Changing a nanobody against a Brevibacterium LGFP repeat-containing protein

The target is an LGFP repeat-containing protein from Brevibacterium, possibly a single domain of it: MSGIISYSAGTGAWSIYGPIGRAWKADGWERSAARLPTSNQDCGLIRGGCYQKFEGGSMHWTQSTGAHFTQGRIQRAWRTQGYERGRLGYPTSDEYSSGANKRQNYEGGYILWSSKAGARIFYS

The starting nanobody, numbered sequentially like the target, is: QVQLVESGGGLVQPRGSLRLSCAASGFTFSTAAMSWYRQAPGKEREMVSTISHNGGSTNYSDSVKGRFTISRDNAKNTVYLHMNSLKPEDTAVYYCNAYEGGNRPWGQGTQVTVSS

Predicted structure:
């Protein structure tokens, strides 16, 4: 497994590797919404998942879902459900615009957010 | 300071039932999803069930689905695990925790022993 170390005085030194590392690099490295990593990868999640924390949010990966970044109000709503341990499970898409909403899909449903309605959770 | 106090464990015969309780303090309980975990001797701690912050959704591991029920009472800052149809394989120390992108400090847990 090849990887790199991300370093800054503000965030410290953290490894970048594997599918999460590739997704972060594809999003634009430190210029992406994630910005810099703030942790190493933790692959002890349920159902074989891994995650890594970043300044802008978190990236979660499983073999079946791929690596997806969560942030902001949608991530807070996902947190109230227990993150990957709740009924929604892992994210299956990145956040995207859906009409007036931001939307992110999960194994067990999706979350919509807009400034008018707030976060709303829908289960499959 | 966060405190999680589990209780209600004990020795029970197979097919028996138990109700576990977890009293939580030191954080805003009503905004946190809560989970039950268990750890059998020589095994890793594993998630058993998760309940959303308001109780609106639940999740169960396959090994307990249909037998265990998680619930919560936000007025009492308490999460429960009703365990039915208990098996010797359910023998473990049971813990609760608030999973918010990392676990809070673990409590002492409560021992459940199902006689074979």
């Amino acid at each position: 497994m090849s990887g790199i170390i991300s370093y800054s005085a503000g965030t410290g030194a953290w490894s970048i590797y594997g599918p999460i590392g590739r997704a972060w690099k594809a999003d634009g490295w430190e210029r992406s919404a994630a910005r810099l990593p703030t942790s190493n990868q933790d692959c002890g999640l349920i159902r074989g998942g891994c995650y890594q924390k970043f300044e802008g949010g978190s990236m979660h990966w499983t073999q079946s879902t791929g690596a997806h970044f969560t942030q902001g109000r949608i991530q807070r709503a996902w947190r109230t459900q227990g993150y990957e341990r709740g009924r929604l499970g892992y994210p299956t898409s990145d956040e995207y615009s859906s009409g007036a909403n931001k939307r992110q899909n999960y194994e067990g449903g999706y979350i919509l957010w807009s400034s008018k309605a707030g976060a709303r959770i829908f289960y499959s | 300071q966060v405190q999680l106090v589990e209780s209600g464990g004990g020795l029970v015969q197979p097919r028996g039932s138990l109700r576990l309780s977890c009293a939580a303090s030191g954080f805003t309980f009503s905004t946190a999803a809560m989970s039950w975990y268990r750890q059998a001797p020589g095994k890793e701690r594993e998630m058993v069930s998760t309940i959303s912050h308001n109780g609106g959704s639940t999740n169960y591991s396959d090994s307990v689905k249909g037998r265990f029920t998680i619930s919560r009472d936000n007025a009492k800052n308490t999460v429960y695990l009703h365990m039915n149809s208990l098996k010797p394989e359910d023998t473990a120390v049971y813990y609760c925790n608030a999973y918010e992108g990392g676990n809070r400090p673990w409590g002492q847990g409560t021992q459940v022993t199902v006689s074979s």

All structures and outcomes here are computed, and none has been confirmed by experiment.

Each mutant is made from, and compared with, the best nanobody so far, called the template. The first change is T31A in CDR1, where the threonine only grazes target T80. Does it give the target a stronger partner?

Prediction: No, an equivalent one, so the template stays. The alanine makes no steady contact, and the threonine's hydroxyl appears dispensable.

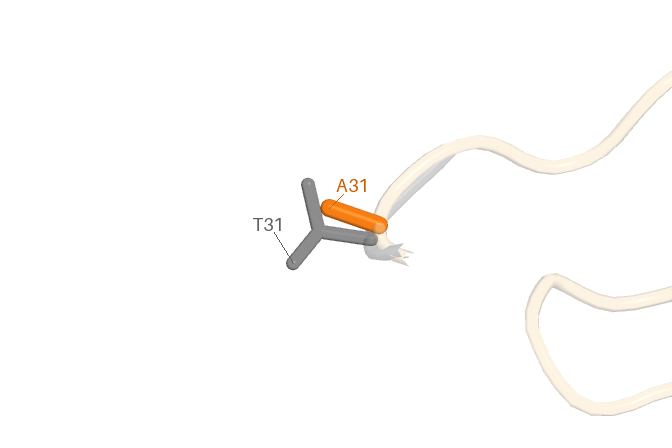
T31A, with no target residue near enough to draw; close-ups show old side chains in gray, new ones in orange and target residues in blue. These views use one predicted model apiece and draw its polar contacts as dashes; the text follows the consensus of the predictions, so the two can differ.

A33E changes a CDR1 alanine lying lightly against target R79 through G82. H53D changes a CDR2 histidine that rests on target T80 and hydrogen-bonds to its backbone. Which binds more tightly, this mutant or the template?

Prediction: The template, by far. The mutant finds no reliable pose. Glutamate may crowd the alanine's space, or aspartate may cover T80 poorly, but the two effects cannot be separated.

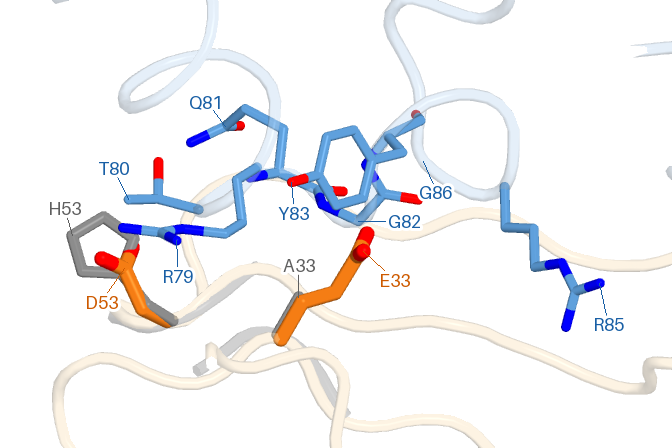
A33E and H53D overlaid on the template's pose, near target R79, T80, Q81 and G82.

T31N puts an amide in place of the threonine that brushes target T80. Does it leave affinity intact?

Prediction: No, affinity drops sharply, and the model cannot place the nanobody with confidence. Since alanine is tolerated here, the trouble seems to be gaining asparagine more than losing threonine. The contacts do not show why.

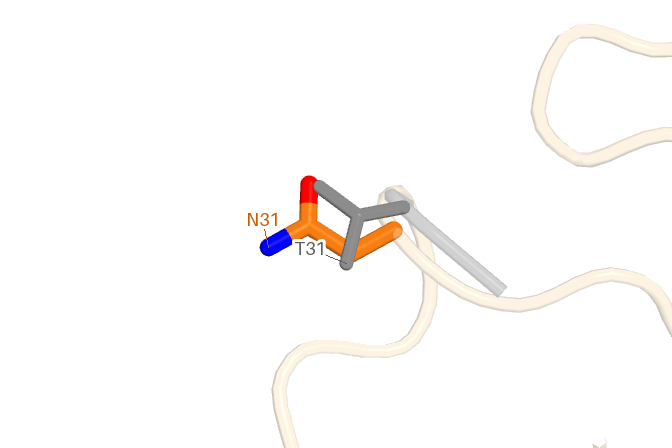
T31N overlaid on the template's pose, with no target residue in range.

N59R changes a CDR2 asparagine that hydrogen-bonds to the backbone of target R85 and G86 and lies against G86 and R87. Y99W enlarges a CDR3 ring resting on target Y83, E84 and R85. What do they do to the strength of the complex?

Prediction: They weaken it greatly, leaving no dependable pose. Arginine would bring positive charge to an already positive loop, and tryptophan may be too broad. Either could be responsible.

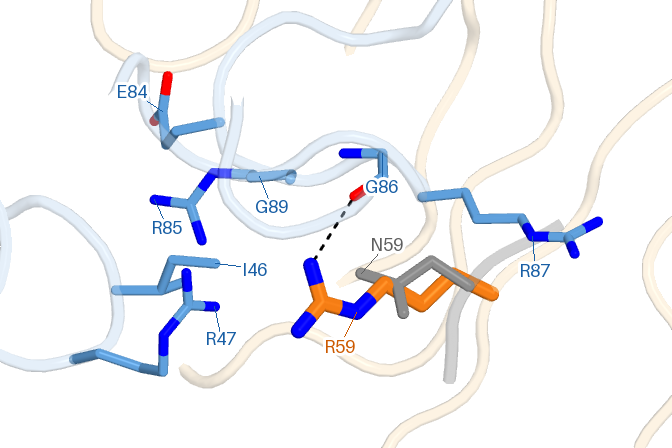
N59R beside target E84, R85, G86 and R87.

T50N changes a CDR2 threonine that hydrogen-bonds to the backbone of target R85 and touches R85 and G86. G102Q changes a CDR3 glycine with no steady contact. Does the pair make a stronger partner for the target?

Prediction: Yes, a stronger one, and it becomes the template. N50 hydrogen-bonds to the backbone of target Q81 while still touching R85. Q102 lies against target K53, and its backbone bonds to target Y51. Nanobody R104 also gains a salt bridge to target E84, although S57 loses its packing on target Y123 and N59 its bond to G86. Better anchoring of CDR3 may outweigh those losses, but neither change can be credited alone.

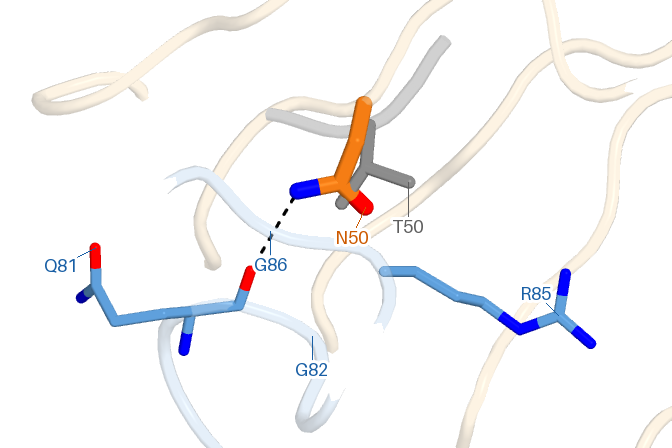
T50N among target Q81, G82, R85 and G86.

G101Y adds a large ring in CDR3, where the glycine now only skims target K53 and R79. Of mutant and template, which holds the target more tightly?

Prediction: The template does. Y101 touches target L45, Y51, H60, Y83 and E84 and hydrogen-bonds to H60 and E84, while nanobody S57 settles back against Y123. However, Q102 loses its hold on Y51 and K53, and the R104 salt bridge disappears. The ring seems to displace contacts worth more than those it adds.

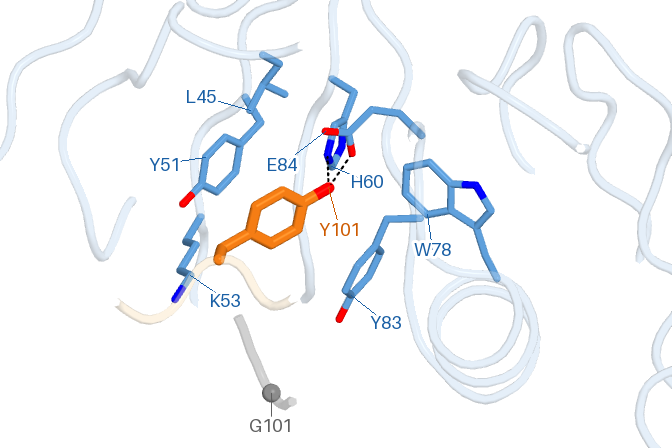
G101Y among target L45, Y51, H60, Y83 and E84, with the template overlaid on the mutant's pose.

R104G removes a CDR3 arginine that pairs with target E84 but also sits near the like charge of target R85. Does affinity survive?

Prediction: No, it falls steeply, and no convincing pose remains. The salt bridge probably matters more than the repulsion, and glycine may also loosen the loop.

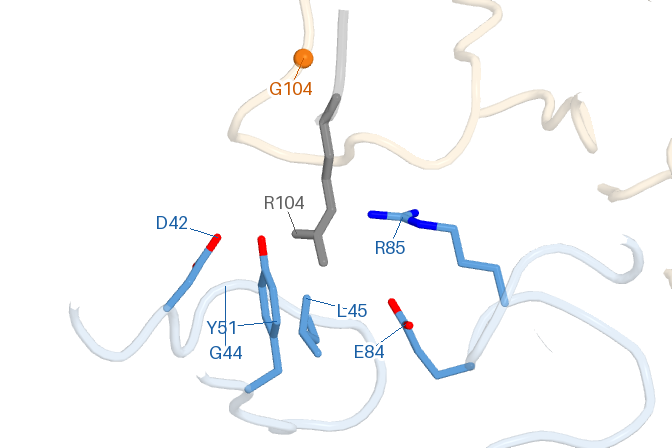
R104G overlaid on the template's pose, near target E84 and R85.

N54D makes a CDR2 asparagine acidic at a position with no steady target contact. How does it affect the strength of the complex?

Prediction: It strengthens it, and the template now carries T50N, N54D and G102Q. D54 makes no steady contact either, and Q102 loses its backbone bond to target Y51, so the contacts do not explain the gain. Long-range attraction to this arginine-rich face of the target is one possibility.

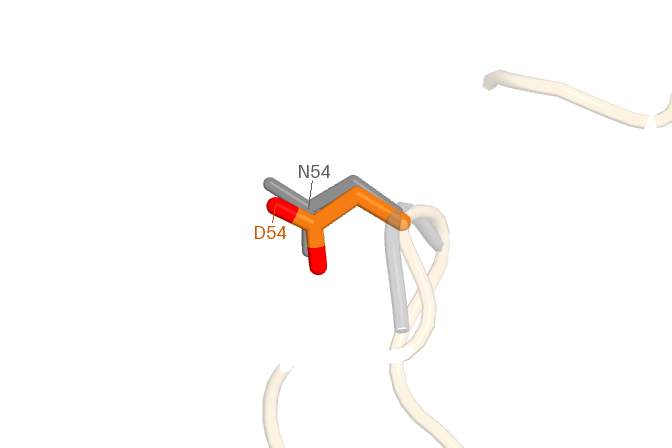
N54D, with no target residue close enough to show.

N50P replaces the asparagine that bonds to the backbone of target Q81 and now touches both R85 and G86. Does the target gain a stronger partner?

Prediction: No, a much weaker one, without a reliable pose. Proline cannot donate that hydrogen bond and may distort the nanobody's strand.

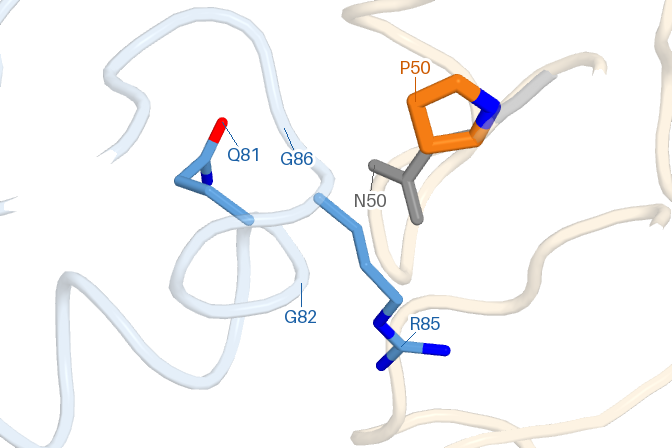
N50P overlaid on the template's pose, by target Q81, G82, R85 and G86.

In CDR2, S57H replaces a serine hydrogen-bonded to target Y123, and T58I replaces a threonine that just reaches target R87. Which is the tighter binder, mutant or template?

Prediction: The template, by a wide margin. H57 rests on Y123 but hydrogen-bonds to R87 instead, and I58 remains peripheral. The serine's short bond may fit better, though the isoleucine could share the blame.

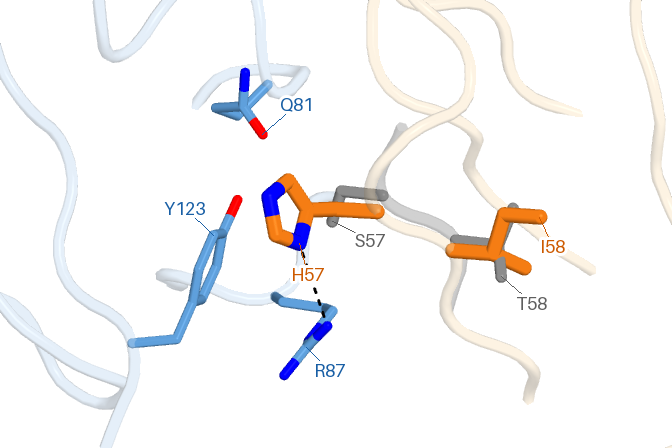
S57H and T58I near target Q81, R87 and Y123.

N50F removes the amide bonded to the backbone of target Q81, and S57R removes the hydroxyl bonded to target Y123. Is affinity preserved?

Prediction: No, it drops heavily, and the model settles on no clear pose. Both replacements are bulky. Phenylalanine offers no hydrogen bond, and arginine may be repelled by target R87.

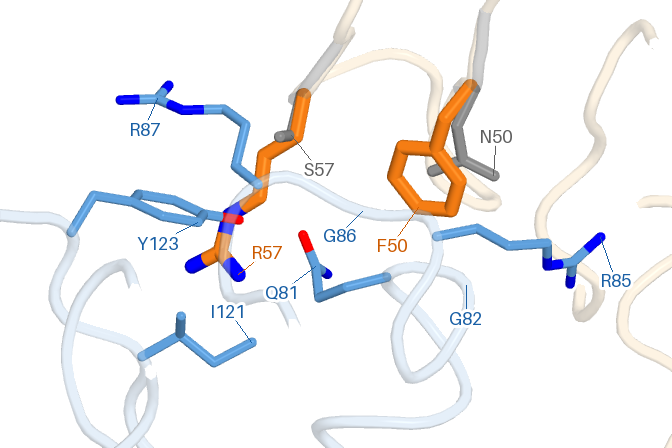
N50F and S57R overlaid on the template's pose, near target Q81, R85, R87 and Y123.

N50T restores the original threonine in place of the asparagine bonded to target Q81, while Q102P replaces the glutamine lying on target K53. What happens to the strength of the complex?

Prediction: It weakens. T50 returns to the backbone of target R85, nanobody S57 regains contacts with Q81 and Y123, and N59 bonds to G86 again. P102 makes no steady contact. This fits the earlier gain from N50 and Q102, but again cannot say which matters more.

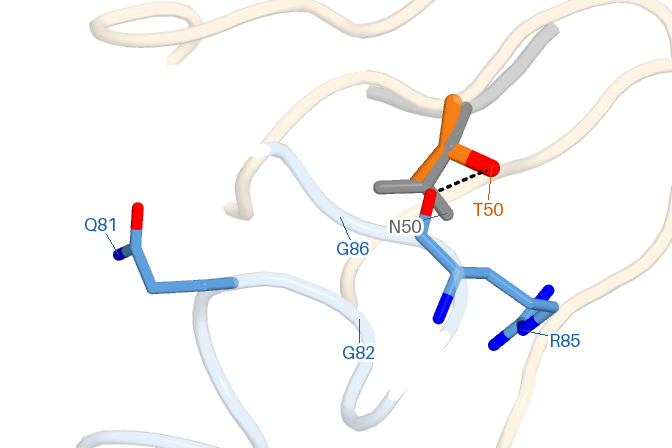
N50T among target Q81, G82, R85 and G86.

N97E puts a negative charge at the base of CDR3, where the asparagine hydrogen-bonds to target R85. Does this make a stronger partner?

Prediction: No, a far weaker one, even though E97 forms a salt bridge with R85. Nanobody side chains closely surround this arginine, so burying a longer, charged group there may cost more than the pairing repays.

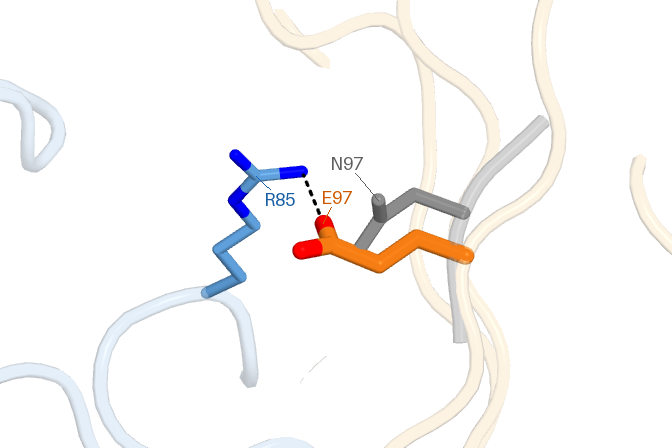
N97E next to target R85.

S35F changes a CDR1 serine that touches and hydrogen-bonds to target R85. G101N changes the CDR3 glycine, which now grazes target Y83. Does mutant or template bind more tightly?

Prediction: The template, by a long way. The mutant has no trustworthy pose. Phenylalanine probably crowds the space R85 occupies, and position 101 may again favor having no side chain.

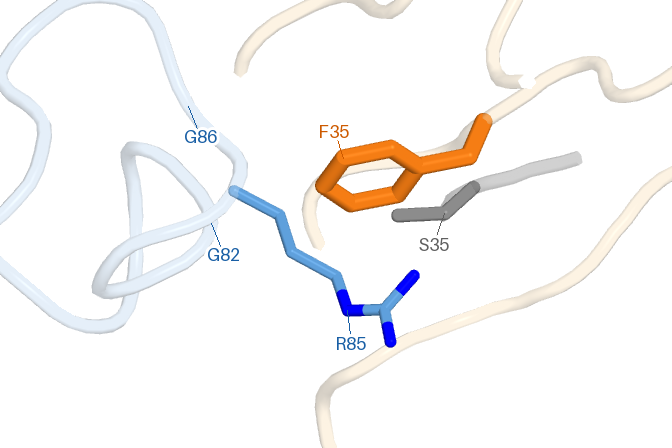
S35F near target G82, R85 and G86.

H53E replaces the histidine that rests on target T80 and pairs with it backbone to backbone. Q102E makes the glutamine on target K53 acidic. Does affinity stay intact?

Prediction: No, it falls a great deal, and no pose is well supported, despite the possible pairing of E102 with the lysine. Both mutants with an acid at nanobody position 53 fare badly, which hints that the ring matters, but each carries a second change.

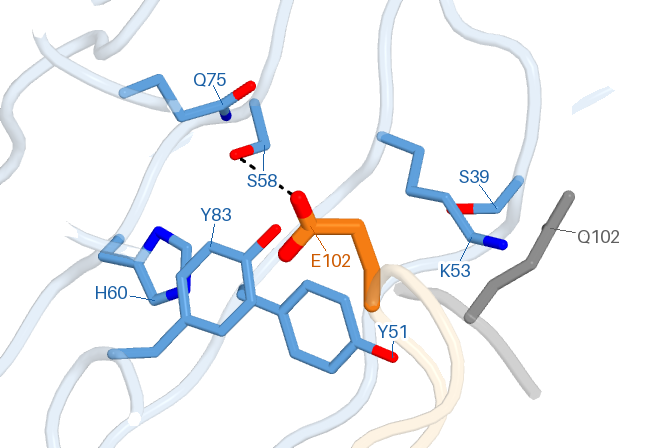
Q102E near target Y51, K53, H60 and Y83.

N59D and N97T replace two asparagines that hydrogen-bond to target R85, with N59 reaching its backbone and also touching G86 and R87. What do they do to the complex?

Prediction: They weaken it severely, and the pose becomes uncertain. Aspartate cannot donate a hydrogen bond to a backbone carbonyl, and threonine may be too short to reach R85.

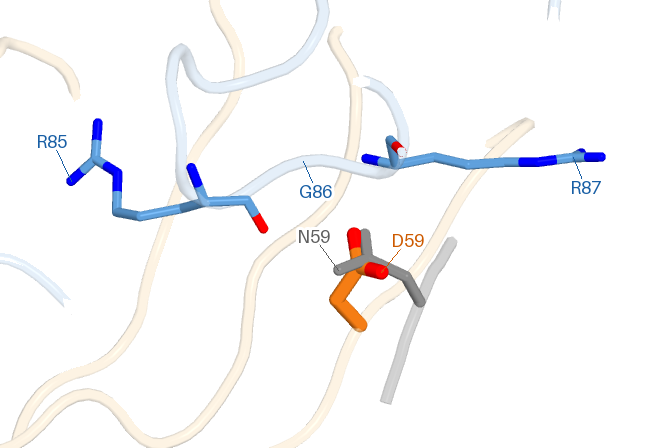
N59D beside target R85, G86 and R87.

A33V enlarges the alanine now resting on target Q81, and S57A removes the hydroxyl bonded to target Y123. Is the result a stronger partner?

Prediction: No, a much weaker one that the model cannot place reliably. Crowding at Q81, the lost hydrogen bond, or both could account for it.

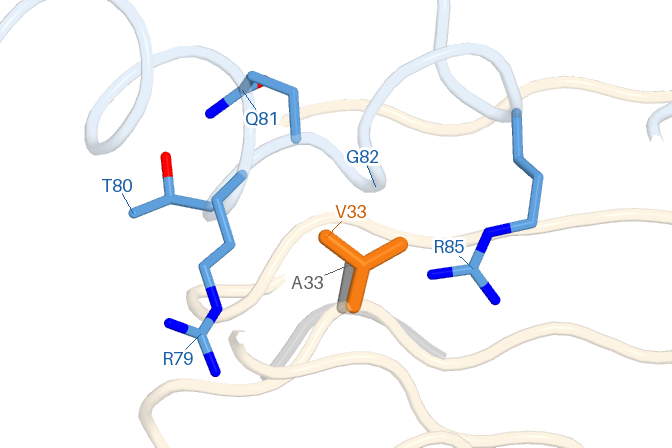
A33V overlaid on the template's pose, near target T80, Q81 and G82.

S52R lengthens a CDR2 serine lying against target Q81, and N59V replaces the asparagine bonded to the backbone of target R85. Which binds more tightly, mutant or template?

Prediction: The template, by a large margin, with no credible pose for the mutant. Arginine may not fit against Q81, and valine's side chain cannot hydrogen-bond.

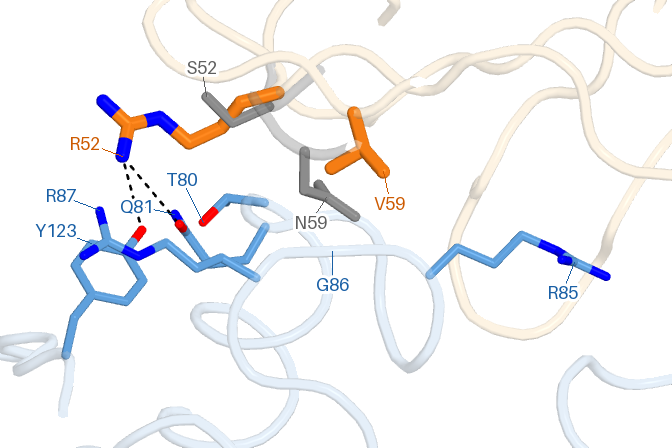
S52R and N59V near target Q81, R85, G86 and R87.

The best design overall carries T50N, N54D and G102Q. It is predicted to bind far better than the starting nanobody, with moderate confidence in its modelled interface. Its sequence is: QVQLVESGGGLVQPRGSLRLSCAASGFTFSTAAMSWYRQAPGKEREMVSNISHDGGSTNYSDSVKGRFTISRDNAKNTVYLHMNSLKPEDTAVYYCNAYEGQNRPWGQGTQVTVSS

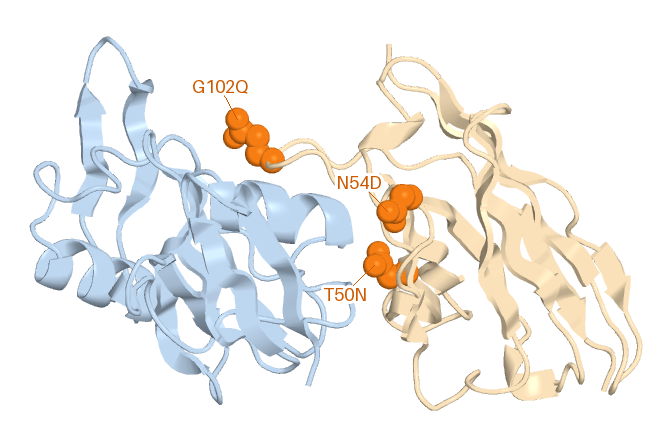
The final complex, with the target in pale blue, the nanobody in pale orange and the changed side chains as orange spheres.

What does this target want from a binder? The predictions favor a close fit along target T80 through R87, centered on R85. That arginine takes hydrogen bonds from neutral polar side chains at nanobody S35, N97 and N59, and is flanked by Y37, M47 and Y99. Compact A33 and S52 lie against target Q81, N50 bonds to its backbone, and H53 covers target T80. At the edges, the predictions favor a serine at nanobody position 57 for target Y123, a glutamine at 102 for target K53, an arginine at 104 for target E84, and an aspartate at 54, outside the direct contacts.

They disfavor proline at nanobody position 50, tyrosine at 101, glutamate at 97, glycine at 104 and asparagine at 31. Added bulk or charge at 33, 35, 52, 53, 57 and 59 also looks risky, though that evidence comes only from paired changes. A new salt bridge or a larger contact patch is no guarantee of better predicted binding on this surface.